Q: The target is a lysozyme inhibitor LprI family protein from Plasticicumulans sp., with this sequence: MQPIPGCLLDFELAPHRSIVDTDHFDCLPWPLPDCIGLRARPPCIRSCVDMLPYWIALVLTLTAAAASAADPCRDPQTQAEMTRCAGEDYARADRELNAIYAQVRTALPEAERERLKLAQRAWIASRDADCELEPYGARGGSMEPMLMAACKADRTTQRTKWLKSLVEEGAR
The binder is a nanobody, and its starting sequence, the first template, is: EVQLVESGGGLVQAGESLRLSCAASGSTSSITEMGWYRQPPGKQREGVAAIKSNGRKFYAESVKGRFAISKANAKNTVYLQMNSLRPEDTAVYYCKVRTDDGLYWGQGTQVTVSS

Here is the predicted structure of the unmutated complex.
């Protein structure tokens, strides 16, 4: 009947499962045990013994997180890693371009913003087509996507420099 | 404009090593990538390895673990260390450089691996 407080699944699905689950610390997800000492079971005492596996799991998760903080793109070992890292370089260049585009748009006279938009759209299409063509010597192999992403990153960085020059030259 | 001078090719036996060099000169401050391509006899040119100005390296799967690309920034020179060479590595090897204003190619250096 009334129920171990905080063991209702609906509360755990509610907006907040919170640290206040400490009010229900004896309700850890173990196979249907009641920690209330009304039964001959060893309720809370067994919980203390069971904490050792929890600490080991916590330590393992902390060490895994620390290991995953290392930069795998410093020396990627597989073709998939090389491709992912090249994609990250492109994503970084793309974010910088978008930030600079927004600044340039604001700095230009309002009458020129449509020309800027059209120029940018044409450039994106040209970049994507050129970078699809350029690595033709790697077509069909695992190096192709790496080179395509690297091409896009380089072209995107070059475009960002050009956009900056529109306003650094005192665009009037 | 960039000029490329390749060196280090030659004839070797299978299992041996070679080191290719490519020195870039001229307007080199805008170089963003340097690399190596090869054209085997009767085949289309194919990518081998590349190194970006940020130090990122790329390899074809067929050479990963056997070839190593590196660069000497002070000399604007890219190297290809080719270990455990096989007859299938026989090709004309071309240096490629990407700059802000285009791609540049070397004249090619012959590598021949005899069985």
Both the complexes and the verdicts on binding here are computed from predicted structures and their interfaces, not measured. Each chain is numbered sequentially. Take F58M, in the binder's CDR2. Does that mutant become less sticky toward the target?

A: No, it is predicted to be stickier, and it becomes the template. Phe58 packs against the target's Ala86, Met146 and Ala150; Met58 packs against Met146, Leu147 and Ala150. Both side chains are hydrophobic, so the gain may come from methionine's flexibility on this greasy patch.

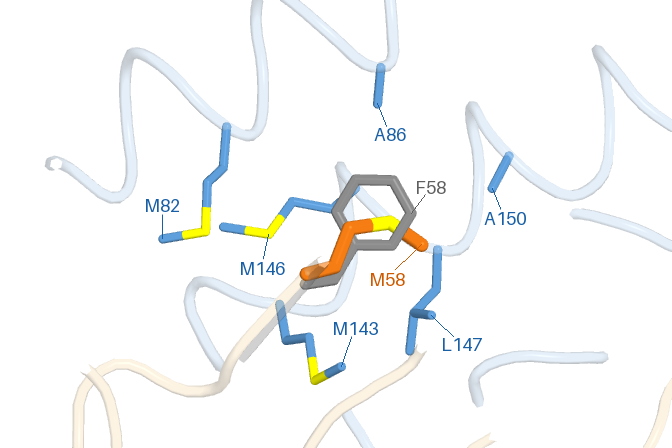
Close-up of F58M, with the old side chain gray, the new one orange, and target residues Met82, Ala86, Met143, Met146, Leu147 and Ala150 blue. Each close-up shows one of several predicted models, with close polar atoms joined by dashes; some don't hold up in repeat predictions, and the text doesn't count them.

Q: How does the R56Y/D100Q mutant, changed in CDR2 and CDR3, compare with the template in its affinity for the target?

A: It is predicted to fall far short, so the template stays. Arg56 forms a salt bridge with the target's Asp89, hydrogen-bonds to the backbone of Cys73 and touches Cys85, while Asp100 rests against Gln158. With both changes, the model no longer places the binder with confidence, so the new contacts can't be read. Tyrosine has no positive charge to offer Asp89, a likely part of the loss, but the pair can't be separated.

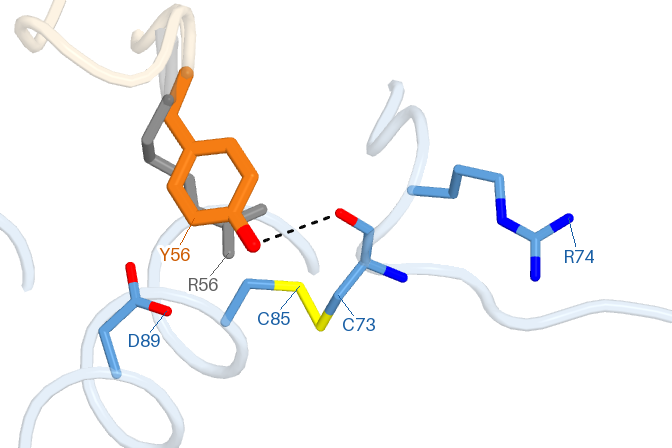
Close-up of R56Y, with target residues Cys73, Arg74, Cys85 and Asp89.

Q: What would you expect if K52F/M58S, both in CDR2, were applied to the template?

A: Expect much weaker binding, by the prediction; the template is unchanged. Lys52 has a salt bridge with the target's Asp154 and a hydrogen bond to the backbone of Ala150, and Met58 covers Met146, Leu147 and Ala150. The mutant has no reliable predicted placement. Phe52 can't pair with an acid and Ser58 is small and polar, so either change could hurt.

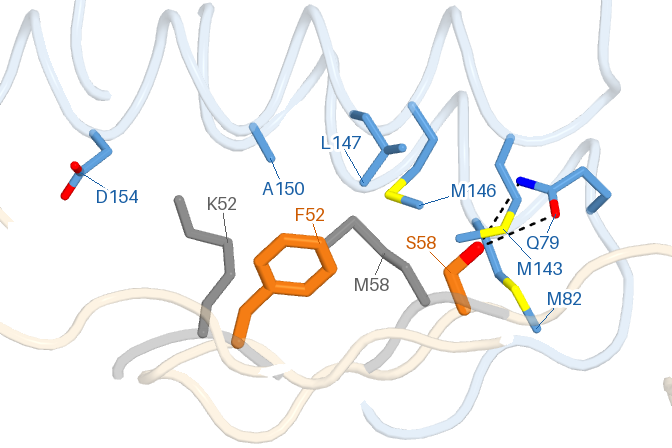
Close-up of M58S and K52F, with target residues Gln79, Met82, Met143, Met146, Leu147, Ala150 and Asp154.

Q: With R56G/Y59R, again in CDR2, does the binder become less sticky?

A: Yes, far less sticky in the prediction, and the template stands. Arg56 still holds Asp89 in the template, and Tyr59 packs on the target's Met82 while its backbone hydrogen-bonds to Gln79. The mutant's pose is too uncertain to show what replaces these contacts. Glycine has no side chain to reach Asp89, which probably matters, though Y59R may also contribute.

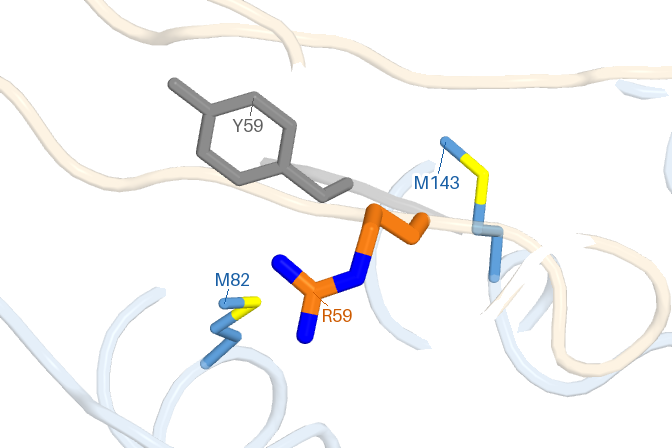
Close-up of Y59R, with target residues Met82 and Met143.

Q: How does K52R/D100E, one change in CDR2 and one in CDR3, compare with the template?

A: It is predicted to outperform it, and both changes enter the template. Arg52 keeps the salt bridge with the target's Asp154 and the packing on Ala150, but loses lysine's hydrogen bond to the Ala150 backbone. Glu100 still touches Gln158 and adds a salt bridge with Lys161. That extra pairing of opposite charges may help, but the two changes aren't tested apart.

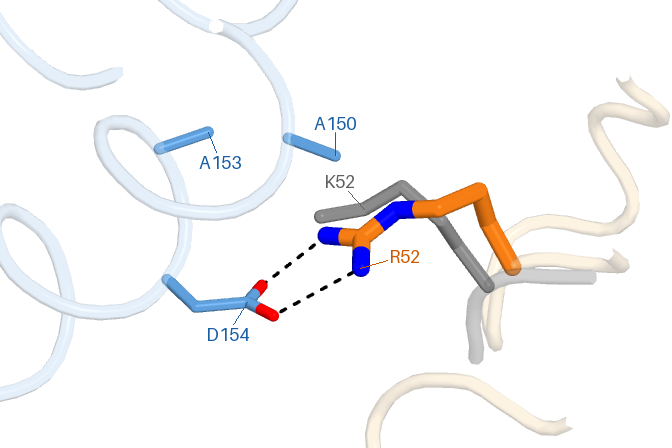
Close-up of K52R, with target residues Ala150, Ala153 and Asp154.

Q: What would you expect from M58F, which puts phenylalanine back at position 58 in CDR2?

A: Expect much weaker binding, according to the prediction; Met58 stays in the template. Here Met58 touches only the target's Met146, whereas Phe58 touches Ala86, Met146, Leu147 and Ala150. The contact lists therefore don't explain the drop. A rigid ring may simply fit less well than a flexible chain.

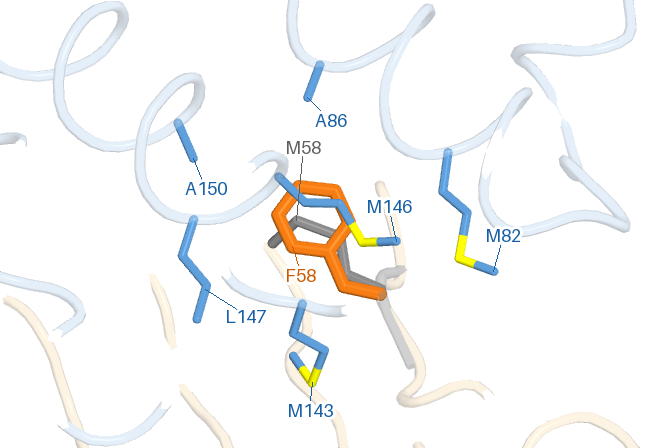
Close-up of M58F, with target residues Met82, Ala86, Met143, Met146, Leu147 and Ala150.

Q: Does T32F/K57Y, in CDR1 and CDR2, make the binder less sticky?

A: Yes, much less sticky by prediction, so neither change is kept. Thr32 hydrogen-bonds to the target's Asp154 and packs on it; Lys57 only grazes Met82. No trustworthy arrangement emerges for the mutant. Phenylalanine's side chain can't hydrogen-bond to Asp154, which may be the costlier loss, but K57Y can't be cleared.

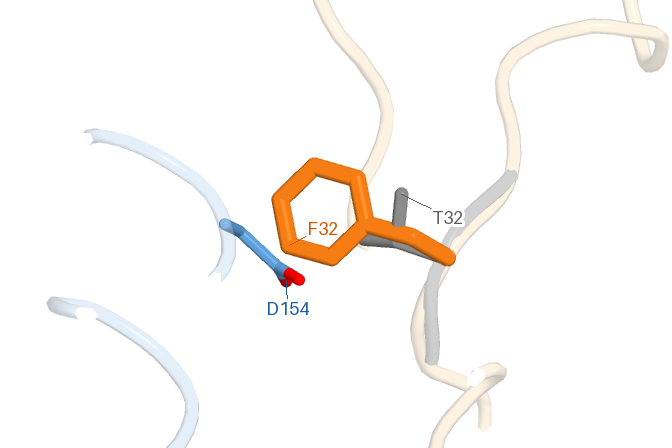
Close-up of T32F, laid onto the earlier design's pose, with target residue Asp154.

Q: How does T32E/Y59F/D101E/L103I, spread over all three CDRs, compare with the template?

A: It is predicted to bind better, and all four changes join the template. Glu32 sits close to the like-charged Asp154 of the target but gains a salt bridge with Arg155. Phe59 keeps tyrosine's packing on Met82 and the backbone hydrogen bond to Gln79. Ile103 still packs on Glu134, as leucine did, and position 101 has no steady contact before or after. The new salt bridge is a plausible source of the gain, not a proven one.

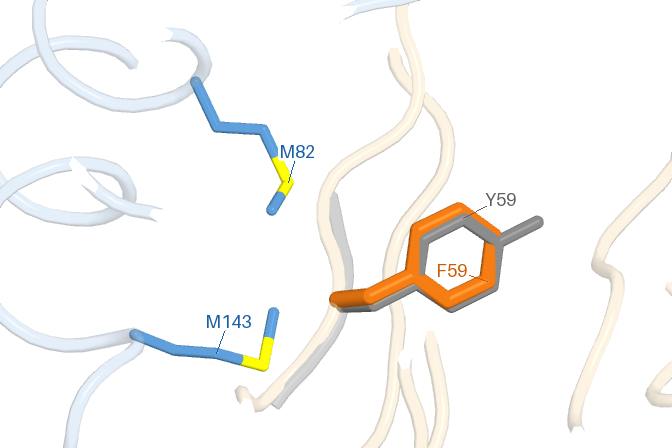
Close-up of Y59F, with target residues Met82 and Met143.

Q: What would you expect if R56Y/I103P, in CDR2 and CDR3, were applied?

A: Expect far weaker binding, the prediction says; the template remains. Arg56 now packs on the target's Cys73 and Asp89, keeps its salt bridge with Asp89 and hydrogen-bonds to the backbone of Cys85, despite the like-charged Arg92 nearby. Ile103 packs on Glu134. The mutant's interface can't be modelled with confidence. Losing the charge at 56 is again a likely factor, and proline's stiffness at 103 may be another.

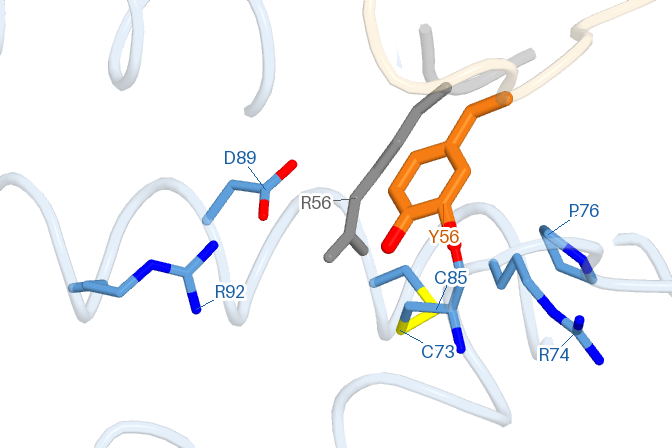
Close-up of R56Y, with target residues Cys73, Arg74, Pro76, Cys85, Asp89 and Arg92.

Q: Does T99S, in CDR3, leave the binder less sticky?

A: No, about equally sticky in the prediction, and the template keeps Thr99. That threonine makes only slight contact with the target's Arg155, and Ser99 makes no steady contact. The swap is small and polar for polar, at a spot with little to lose.

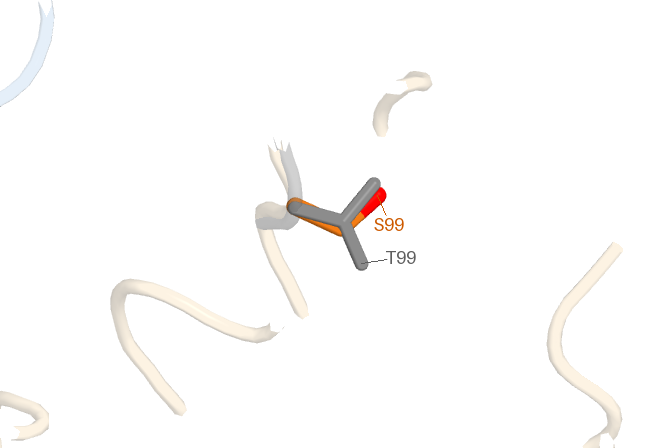
Close-up of T99S, where no target residue is close enough to be drawn.

Q: How does E32D/N54D, in CDR1 and CDR2, compare with the template?

A: It is predicted to fall far short, and the template holds. Glu32 has its salt bridge with the target's Arg155, and Asn54 hydrogen-bonds to Asp89. The mutant gives no dependable pose. Asp54 would bring a negative charge toward the negative Asp89, so repulsion is a reasonable suspicion, but the shorter acid at 32 could also matter.

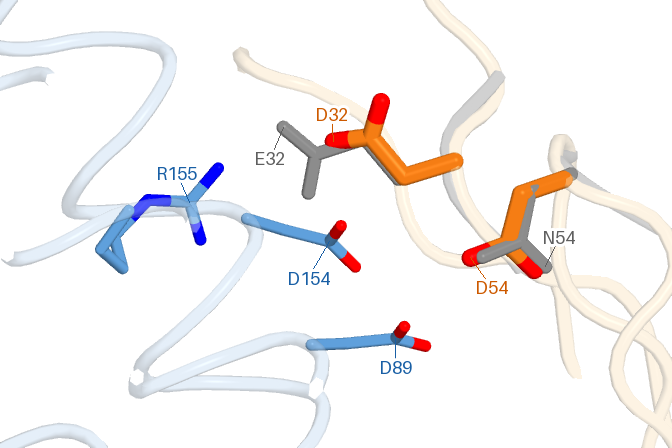
Close-up of E32D and N54D, laid onto the earlier design's pose, with target residues Asp89, Asp154 and Arg155.

Q: What would you expect from T28I, in CDR1?

A: Expect roughly unchanged binding, as predicted; the template keeps Thr28. Neither side chain touches the target steadily. The backbone of the binder's Glu61 gains a hydrogen bond to Gln79, yet the ranking doesn't move. A position away from the interface probably has little influence.

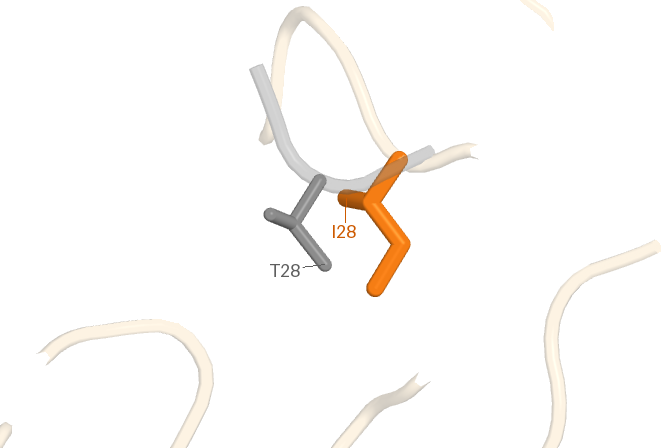
Close-up of T28I, where no target residue is close enough to be drawn.

Q: Does E33Y/N54L/R98Y/I103Y, across all three CDRs, make the binder less sticky?

A: Yes, far less sticky by prediction, and none of the four is kept. Arg98 forms salt bridges with the target's Glu134 and Asp154, Asn54 bonds to Asp89, Ile103 packs on Glu134, and Glu33 sits near the like-charged Glu134. No confident complex is predicted for the mutant. Removing the positive charge at 98 is a likely cost, but four changes together can't be ranked.

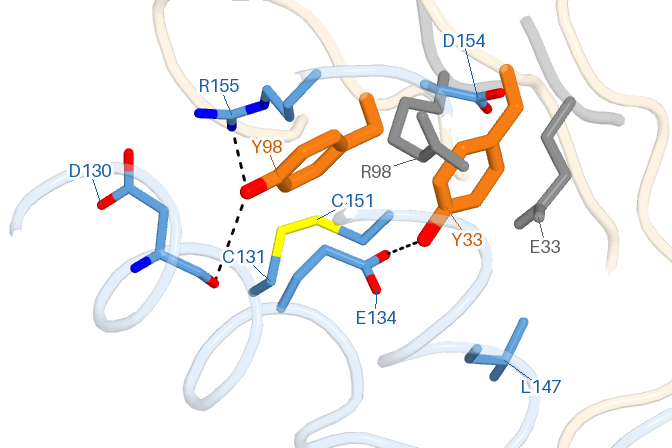
Close-up of R98Y and E33Y, with target residues Asp130, Cys131, Glu134, Leu147, Cys151, Asp154 and Arg155.

Q: How does R52F/R98S, in CDR2 and CDR3, compare with the template?

A: It is predicted to be far weaker, so both arginines stay. Arg52 bridges the target's Asp89 and Asp154, and Arg98 bridges Glu134 and Asp154. The mutant's placement is unreliable. Two positive charges facing acids vanish at once, which probably hurts, though their shares are unknown.

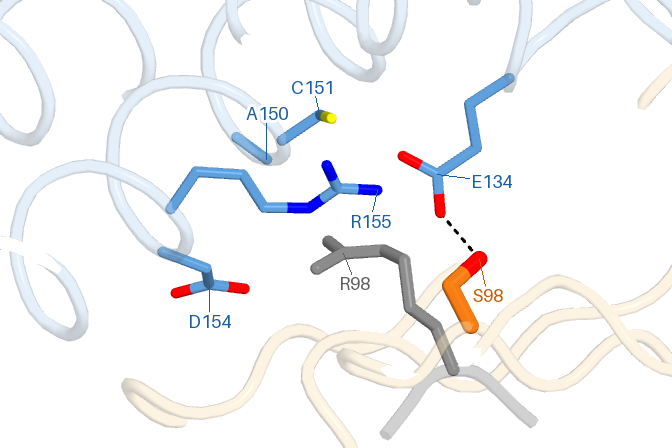
Close-up of R98S, with target residues Glu134, Ala150, Cys151, Asp154 and Arg155.

Q: What would you expect from T28I/T99S/E101W/I103S, in CDR1 and CDR3?

A: Expect roughly unchanged binding, by the prediction; the template is kept. Ser103 swaps isoleucine's packing on the target's Glu134 for a hydrogen bond to it, and the backbone of Ser99 bonds to Arg155. Positions 28 and 101 still lack steady contacts. Elsewhere, the binder's Trp105 gains a hydrogen bond to Tyr136, while Glu100 loses its salt bridge with Lys161. Gains and losses may roughly cancel.

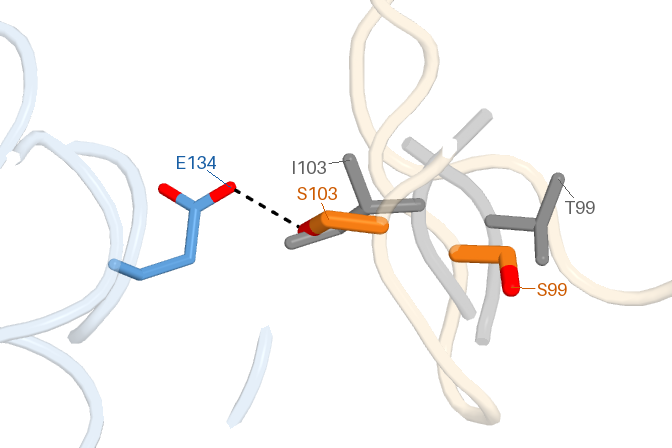
Close-up of I103S and T99S, with target residue Glu134.

Q: Which design is best overall?

A: The T32E/Y59F/D101E/L103I mutant, which also carries F58M and K52R/D100E. It is predicted to be far better than the start, with a confidently modelled interface. Its sequence is: EVQLVESGGGLVQAGESLRLSCAASGSTSSIEEMGWYRQPPGKQREGVAAIRSNGRKMFAESVKGRFAISKANAKNTVYLQMNSLRPEDTAVYYCKVRTEEGIYWGQGTQVTVSS

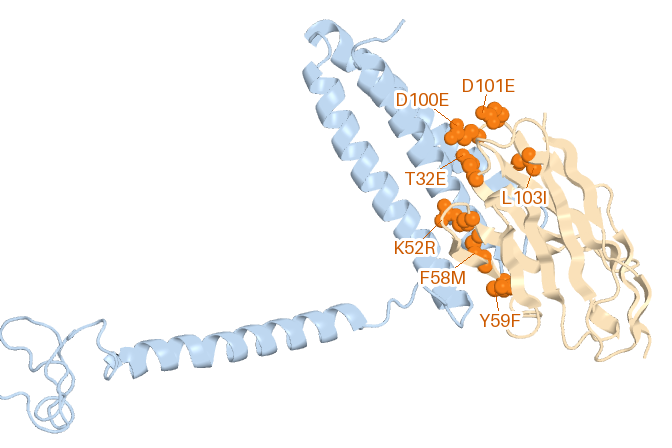
The whole final complex, with the target pale blue, the binder pale orange, and the side chains that differ from the start as orange spheres.

Q: So what does this target want from a binder?

A: The predictions favor positive side chains in the binder facing the target's acids: Arg52 and Arg56 at Asp89, Arg52 and Arg98 at Asp154, and Arg98 at Glu134. Every mutant that puts an uncharged residue at 52, 56 or 98 does far worse, though always alongside other changes. Position 58 gives the cleanest lesson: methionine beats phenylalanine in both directions, each time as a single change, over the patch around Met146.

Glutamates at 32 and 100 can pair with the target's Arg155 and Lys161. Both arrive in company, and the Lys161 pairing can disappear without a change in ranking, so it looks helpful at most. Asn54 is best kept beside Asp89, since both mutants that replace it fail, again in company. Position 59 accepts phenylalanine; arginine there is suspect. Position 103 accepts leucine, isoleucine and perhaps serine, while proline and tyrosine appear only in failures. Positions 28 and 99 tolerate small changes but offer little to gain. Above all, avoid giving up the positive charges that face the acids.